Interviewer: What surface does this nanobody cover?

Designer: Mainly one helix of a PepSY domain-containing protein from Bacteroidota, plus a neighbouring strand and loops. All structures and binding effects here are model predictions, not experimental findings.

Interviewer: The target sequence is: MISVNEAANIAAEYMKGFFPNTDFIQLEEVEITDDKLYWFITLSYNEESAIRNVFQLNTPTVLRKYKQFKIDSESGEVLAMKIRDIK

The starting nanobody, numbered sequentially rather than by an antibody scheme, is: EVQLVESGGGLVQPGRSLTLSCAASGFTVSDYLTTWYRQAPGKQRELVAFITGSIIKYADSVKGRFTISRDNAKNSIYLQMNSLRPEDTALYYCAATVLDVSSGNEIHYYWGQGTQVTVSS

A model of the two together, with the target as the first chain:
Amino acid sequence: MISVNEAANIAAEYMKGFFPNTDFIQLEEVEITDDKLYWFITLSYNEESAIRNVFQLNTPTVLRKYKQFKIDSESGEVLAMKIRDIK
Amino acid sequence: EVQLVESGGGLVQPGRSLTLSCAASGFTVSDYLTTWYRQAPGKQRELVAFITGSIIKYADSVKGRFTISRDNAKNSIYLQMNSLRPEDTALYYCAATVLDVSSGNEIHYYWGQGTQVTVSS
């Protein structure tokens, strides 16, 4: 079974492949299923918004985004990457 | 300070072999995920292989021909490239993905400058 450190780094590598300009990536949540077959890893990161109000035209809006990764605990294969809504 | 320095690139004929090296300083390669990427002119960067403490993965296009390995005594990662083809021509990068528990679990990426591999008859 891969370690939580390995699972987090695999998730981050996978995310970088699709979103190479992500910034300030943090590990937020870790869960392993009761049968220990899957890791669920939640990462957060900064995404620059293209939408600006008229009073902040020279200051981009930065939004915090979250993604959850389902990872096979034995092979390290990323099985899913999903948007995670945090209020 | 974390640094990654690639070496071993060059011009070779199809069917020949090369070994790329990635020397790391400022961290222990056995503790983190280390990746070889490549980028050909006009194409997007592609993952070639990575190695963790427990897992080795390869892109399908290189599986069976390339081997990633780690030498902990030299704090280095290697890419053995056999049966080279013209489509393997690219700038090859070493990179590291590092979870830093001391900084609030921030994940950091470090990149080398790359070494050119050219496969041409």

Each trial is compared with the baseline, the best design so far. What does swapping binder Ile55 to Lys do?

Designer: It is expected to hurt. In CDR2, Ile55 rests against target Ile2 and Ser75, where a charge may fit poorly. The variant has no reliable pose, so its contacts are unknown.

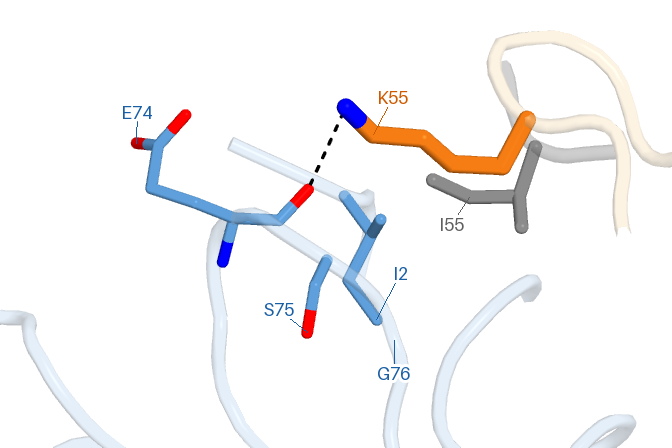
Ile55 to Lys near target Ile2 and Ser75, with the old side chain gray, the new one orange and target residues blue. Here and below, any dashes link polar atoms that lie close in one sampled model; the text follows the consensus of the predictions, so the two can differ.

Interviewer: And Gly53 to Arg with Ser54 to Gly?

Designer: That scores far below the baseline. Ser54 in CDR2 hydrogen-bonds to target Glu6 through both backbone and side chain, while Gly53 only grazes it. The new arrangement is uncertain; the lost hydroxyl or arginine's bulk could be responsible.

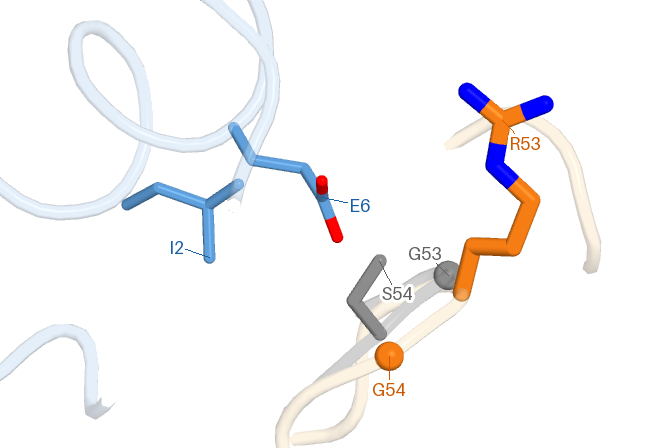
Gly53 to Arg and Ser54 to Gly near target Ile2 and Glu6.

Interviewer: Ile55 to Gln with Tyr109 to Ile?

Designer: The pair is expected to hurt badly. Position 55 turns polar, and CDR3 loses a tyrosine that hydrogen-bonds to target Ala12's backbone and lies against Ala12, Lys16 and Ile25. No dependable pose emerges, and either swap could matter.

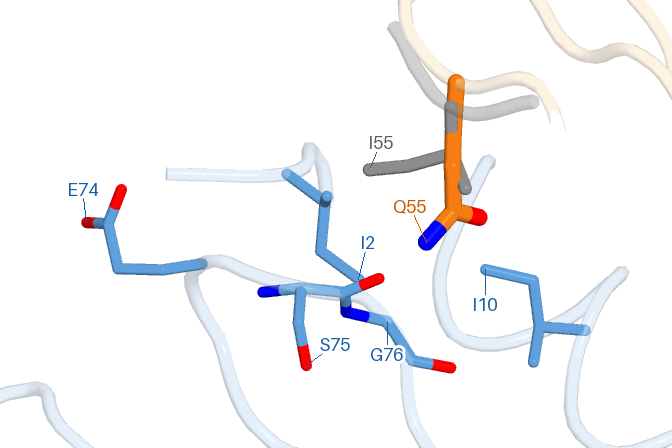
Ile55 to Gln, overlaid on the baseline pose, near target Ile2 and Ser75.

Interviewer: What about Thr97 to Val with Glu106 to Ile?

Designer: This trial scores far below the baseline. In CDR3, Thr97 touches target Asn9 and hydrogen-bonds to Glu13, while binder Glu106 leans on target Phe24. The new contacts are unresolved, but valine lacks threonine's hydroxyl, a possible cost.

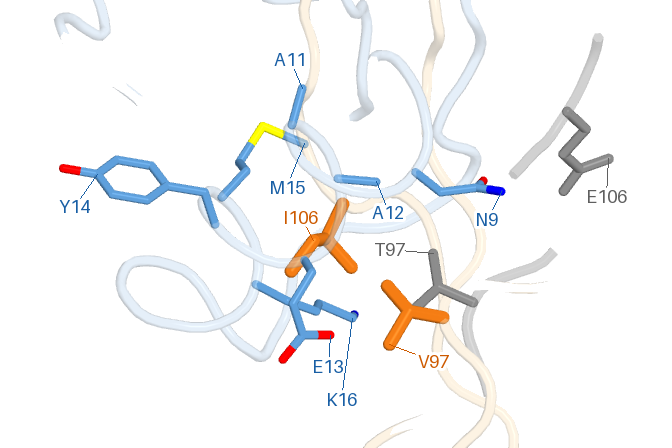
Thr97 to Val and Glu106 to Ile, overlaid on the baseline pose, with target Asn9 and Glu13.

Interviewer: Lys57 to Gln with Glu106 to Leu?

Designer: Together they are expected to hurt greatly. Lys57 in CDR2 only brushes target Ser75, Gly76 and Glu77, and leucine seems a reasonable neighbour for target Phe24. With no trustworthy pose, the contacts don't explain it.

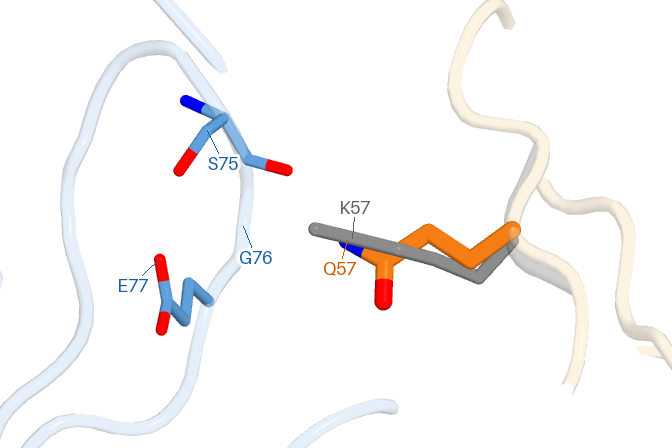
Lys57 to Gln, overlaid on the baseline pose, near target Ser75, Gly76 and Glu77.

Interviewer: Leu33 to Ile?

Designer: It scores far below the baseline. This CDR1 leucine nestles against Asn9, Ile10 and Glu13 on the target helix. Isoleucine cannot be placed confidently; it is the same size but branches nearer the backbone, suggesting that shape matters.

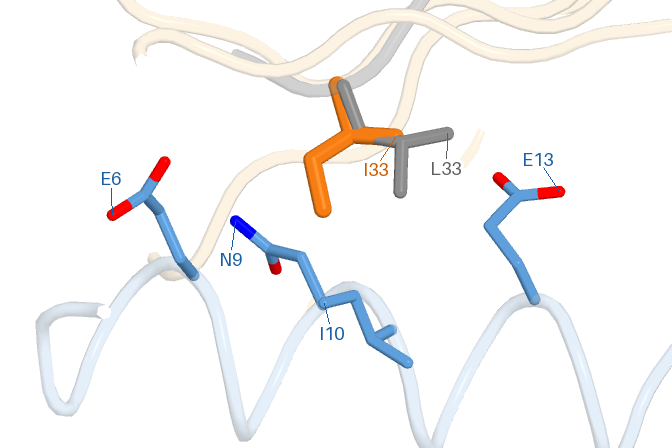
Leu33 to Ile near target Asn9, Ile10 and Glu13.

Interviewer: How about Thr52 to Pro with Ile107 to Leu?

Designer: That is expected to hurt severely. Thr52 in CDR2 hydrogen-bonds to target Glu6. Ile107 in CDR3 contacts target Ala12 and Ile25, pairing backbones with the latter. The variant's pose is unclear, but proline removes hydrogen-bond donors, and leucine may disturb the packing.

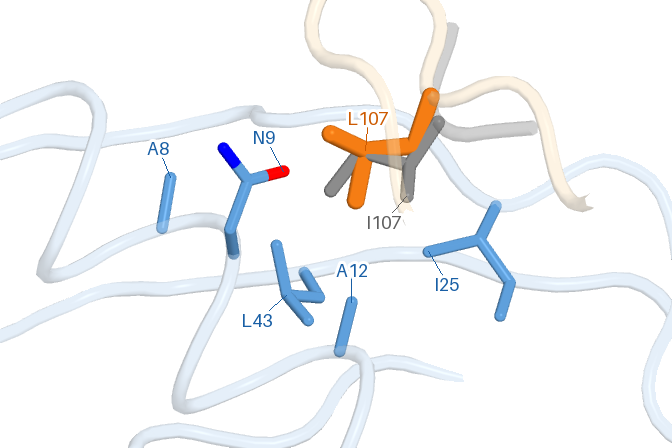
Ile107 to Leu near target Ala12 and Ile25.

Interviewer: Leu99 to Ile with Glu106 to Phe?

Designer: The variant scores below the baseline. Leu99 in CDR3 meets target Leu27, and its backbone hydrogen-bonds to target Asn9. Altered branching there, or a ring beside target Phe24, might fit poorly, though the new geometry is uncertain.

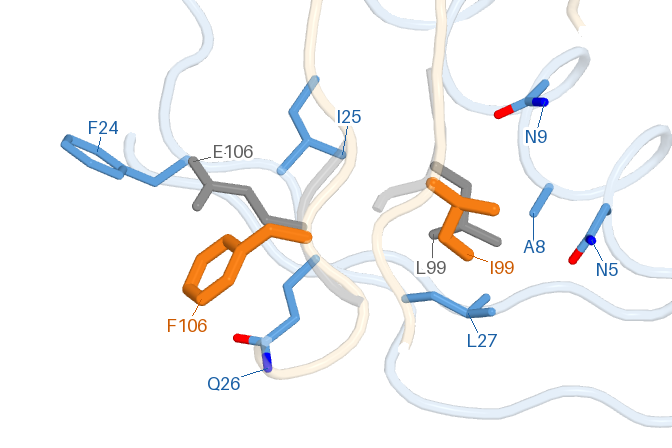
Leu99 to Ile and Glu106 to Phe near target Asn9, Phe24 and Leu27.

Interviewer: Leu33 to Val?

Designer: Valine is expected to hurt substantially. Its placement is unreliable, but it shares isoleucine's early branching and is shorter, so it may miss leucine's fit against target Asn9, Ile10 and Glu13.

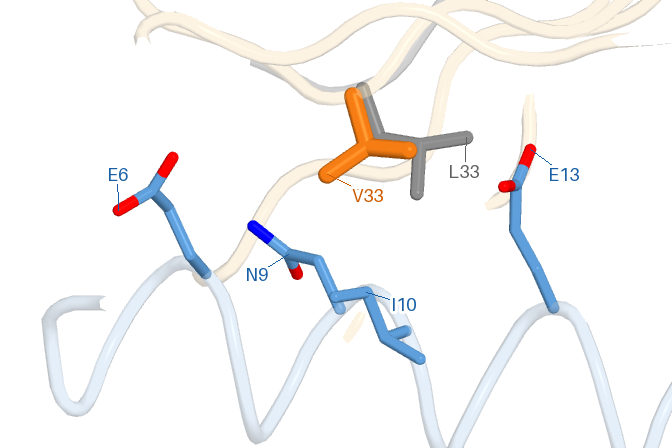
Leu33 to Val near target Asn9, Ile10 and Glu13.

Interviewer: Leu99 to Phe with Tyr109 to His?

Designer: This scores above the baseline, and both swaps carry forward. Phe99 keeps the contacts with target Asn9 and Leu27 and also reaches Asn5 and Ala8, plausibly because its ring covers more helix. His109 stays against target Lys16, gives up Ala12 and Ile25, and hydrogen-bonds to Glu13. Elsewhere, binder Asp100 gains a hydrogen bond to target Asn5, while binder Gly104 loses one to target Gln26. Neither swap can take sole credit.

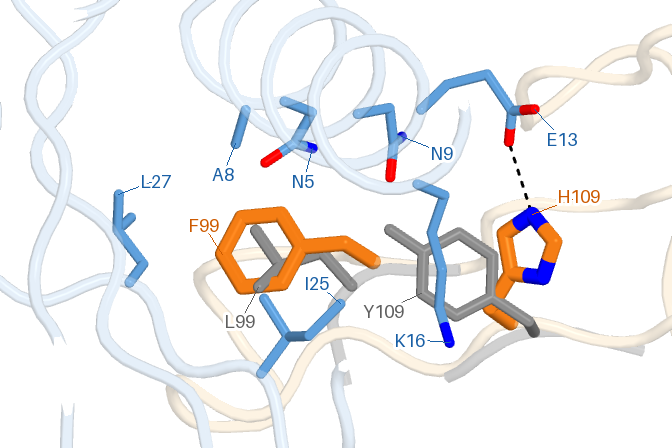
Leu99 to Phe and Tyr109 to His near target Asn5, Ala8, Glu13 and Lys16.

Interviewer: Lys57 to Gln with Phe99 to Ser?

Designer: They are expected to hurt considerably. Lys57 now rests on target Glu77, and serine removes the ring covering target Asn5, Ala8 and Leu27. No clear pose results, and this trial cannot separate the two effects.

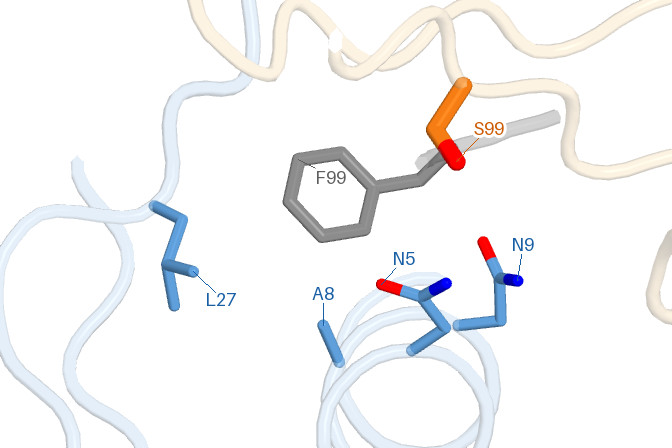
Phe99 to Ser, overlaid on the baseline pose, near target Asn5, Ala8 and Leu27.

Interviewer: What does Thr97 to Asn do?

Designer: It is expected to help, and joins the baseline. Asn97 still touches target Asn9 and hydrogen-bonds to Glu13, and it adds a bond to Asn9's backbone. Its longer amide probably bridges the two better. Binder Gly53 also gains a backbone bond to target Glu6, although binder His109 loses its bond to Glu13.

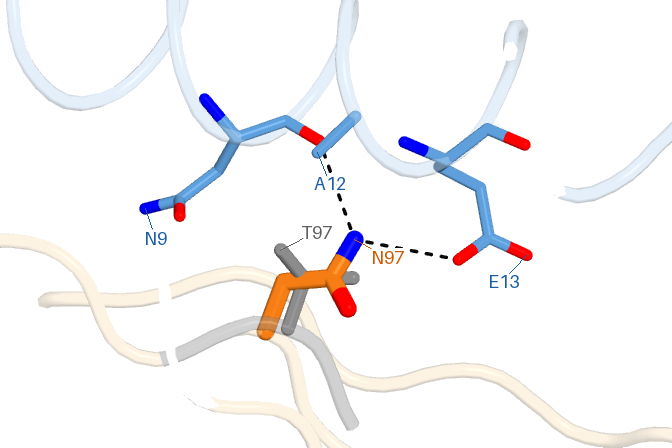
Thr97 to Asn near target Asn9, Ala12 and Glu13.

Interviewer: Asp100 to Glu?

Designer: That scores below the baseline. Asp100 in CDR3 hydrogen-bonds to target Asn5, whereas glutamate merely skims it, and CDR2 loses some contact with target Glu6 and Ile10. The charge is unchanged, so the extra length is the likely problem.

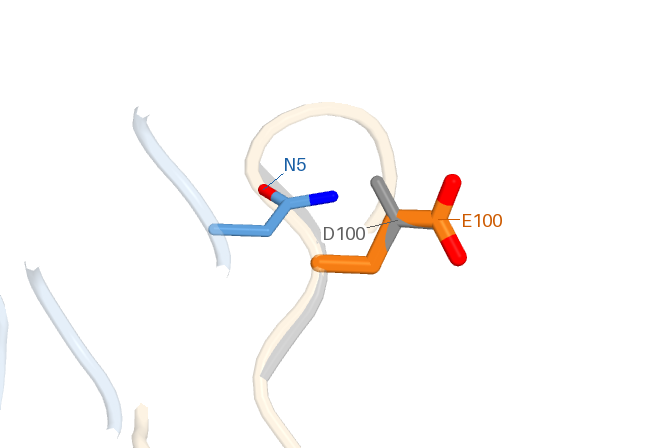
Asp100 to Glu beside target Asn5.

Interviewer: Asn97 to Tyr with Val98 to Asn?

Designer: The pair scores above the baseline and replaces it. Tyr97 gives up the hydrogen bond to target Glu13 but lies along Asn9, Ala12, Glu13 and Lys16, its backbone bonding to Asn9. Position 98 hardly touches the target before or after. Binder Val101 gains contact with target Val4, while binder Thr35 loses its hold on Glu13. Broader helix coverage may explain the gain, but Asn98 could contribute by shaping the loop.

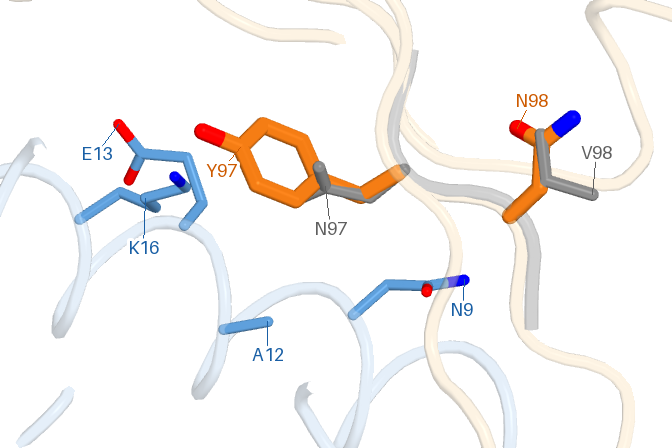
Asn97 to Tyr and Val98 to Asn near target Asn9, Ala12, Glu13 and Lys16.

Interviewer: Leu33 to Met with Thr52 to Lys?

Designer: These are expected to hurt badly. They replace the leucine fitted against the target helix and the threonine bonded to target Glu6. Lysine complements that glutamate's charge, but both newcomers may be too long and flexible. Their contacts remain undetermined.

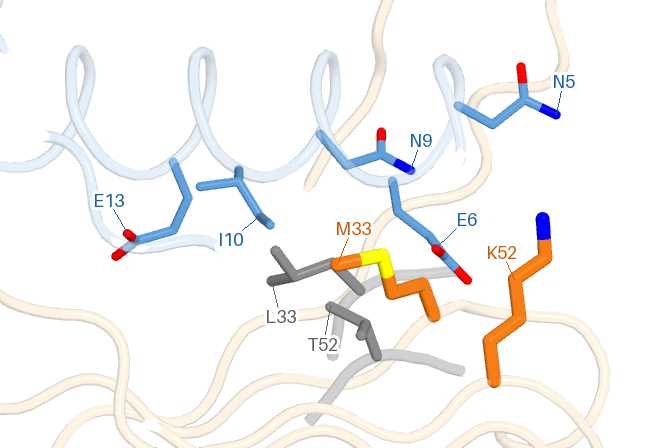
Leu33 to Met and Thr52 to Lys near target Glu6, Asn9, Ile10 and Glu13.

Interviewer: Ser54 to Asp with Ile107 to Asp?

Designer: That variant scores far below the baseline. Ser54 bonds to target Glu6, and binder Ile107 now sits among target Ala8, Ala12, Ile25 and Leu43. The pose is doubtful, but one aspartate could repel Glu6 while the other buries a charge in a hydrophobic patch.

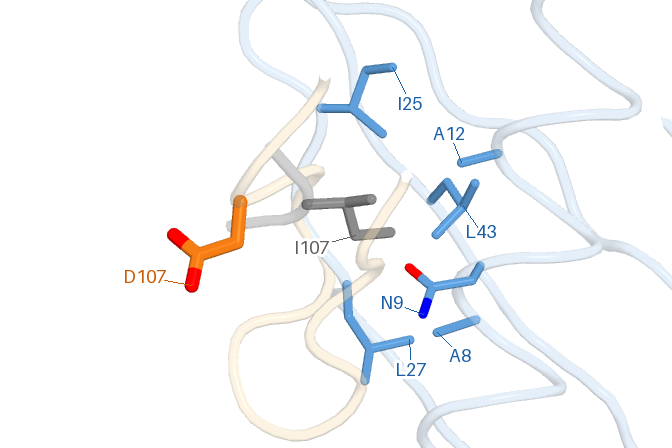
Ile107 to Asp, overlaid on the baseline pose, near target Ala8, Ala12, Ile25 and Leu43.

Interviewer: And Phe99 to Ser alone?

Designer: It is expected to hurt greatly. Serine keeps the backbone bond to target Asn9 but loses the packing against Asn5, Ala8 and Leu27. Other CDR3 residues lose hydrogen bonds to target Asn5 and Gln26 and contact with Leu43, suggesting that the ring also steadies the loop.

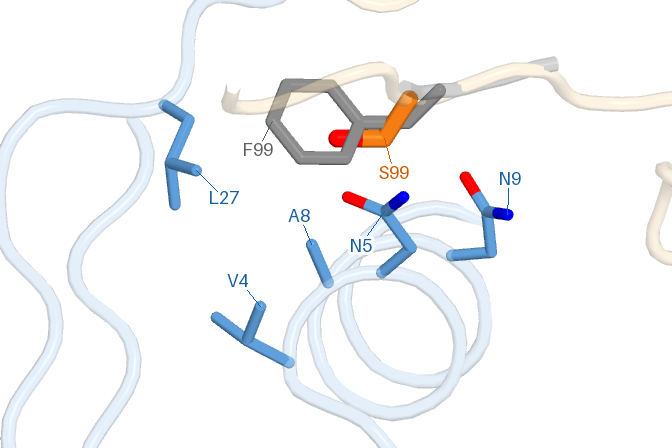
Phe99 to Ser near target Asn5, Ala8, Asn9 and Leu27.

Interviewer: Which design is best overall?

Designer: The one carrying Tyr97, Asn98, Phe99 and His109, which scores far above the start and has a confidently predicted interface: EVQLVESGGGLVQPGRSLTLSCAASGFTVSDYLTTWYRQAPGKQRELVAFITGSIIKYADSVKGRFTISRDNAKNSIYLQMNSLRPEDTALYYCAAYNFDVSSGNEIHHYWGQGTQVTVSS

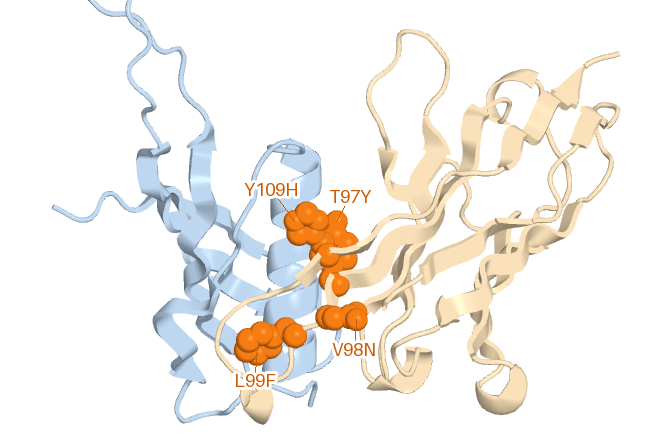
The final complex, with the target pale blue, the binder pale orange and side chains that differ from the start as orange spheres.

Interviewer: What does this target want from a binder?

Designer: The predictions favor aromatic coverage of its helix: Phe99 over target Asn5, Ala8 and nearby Leu27, and Tyr97, seen only alongside Asn98, stretching from target Asn9 to Lys16. They also favor leucine at binder position 33, isoleucine at 55 and 107, and backbone pairing between CDR3 and target Ile25 and Leu27. Short polar side chains suit the helix's near end, with Thr52 and Ser54 meeting target Glu6, and binder Asp100 meeting target Asn5.

Single swaps argue against early branching at 33, lysine at 55, serine at 99 and a longer acid at 100. Paired swaps caution, less directly, against replacing binder Glu106 or putting acids at 54 and 107.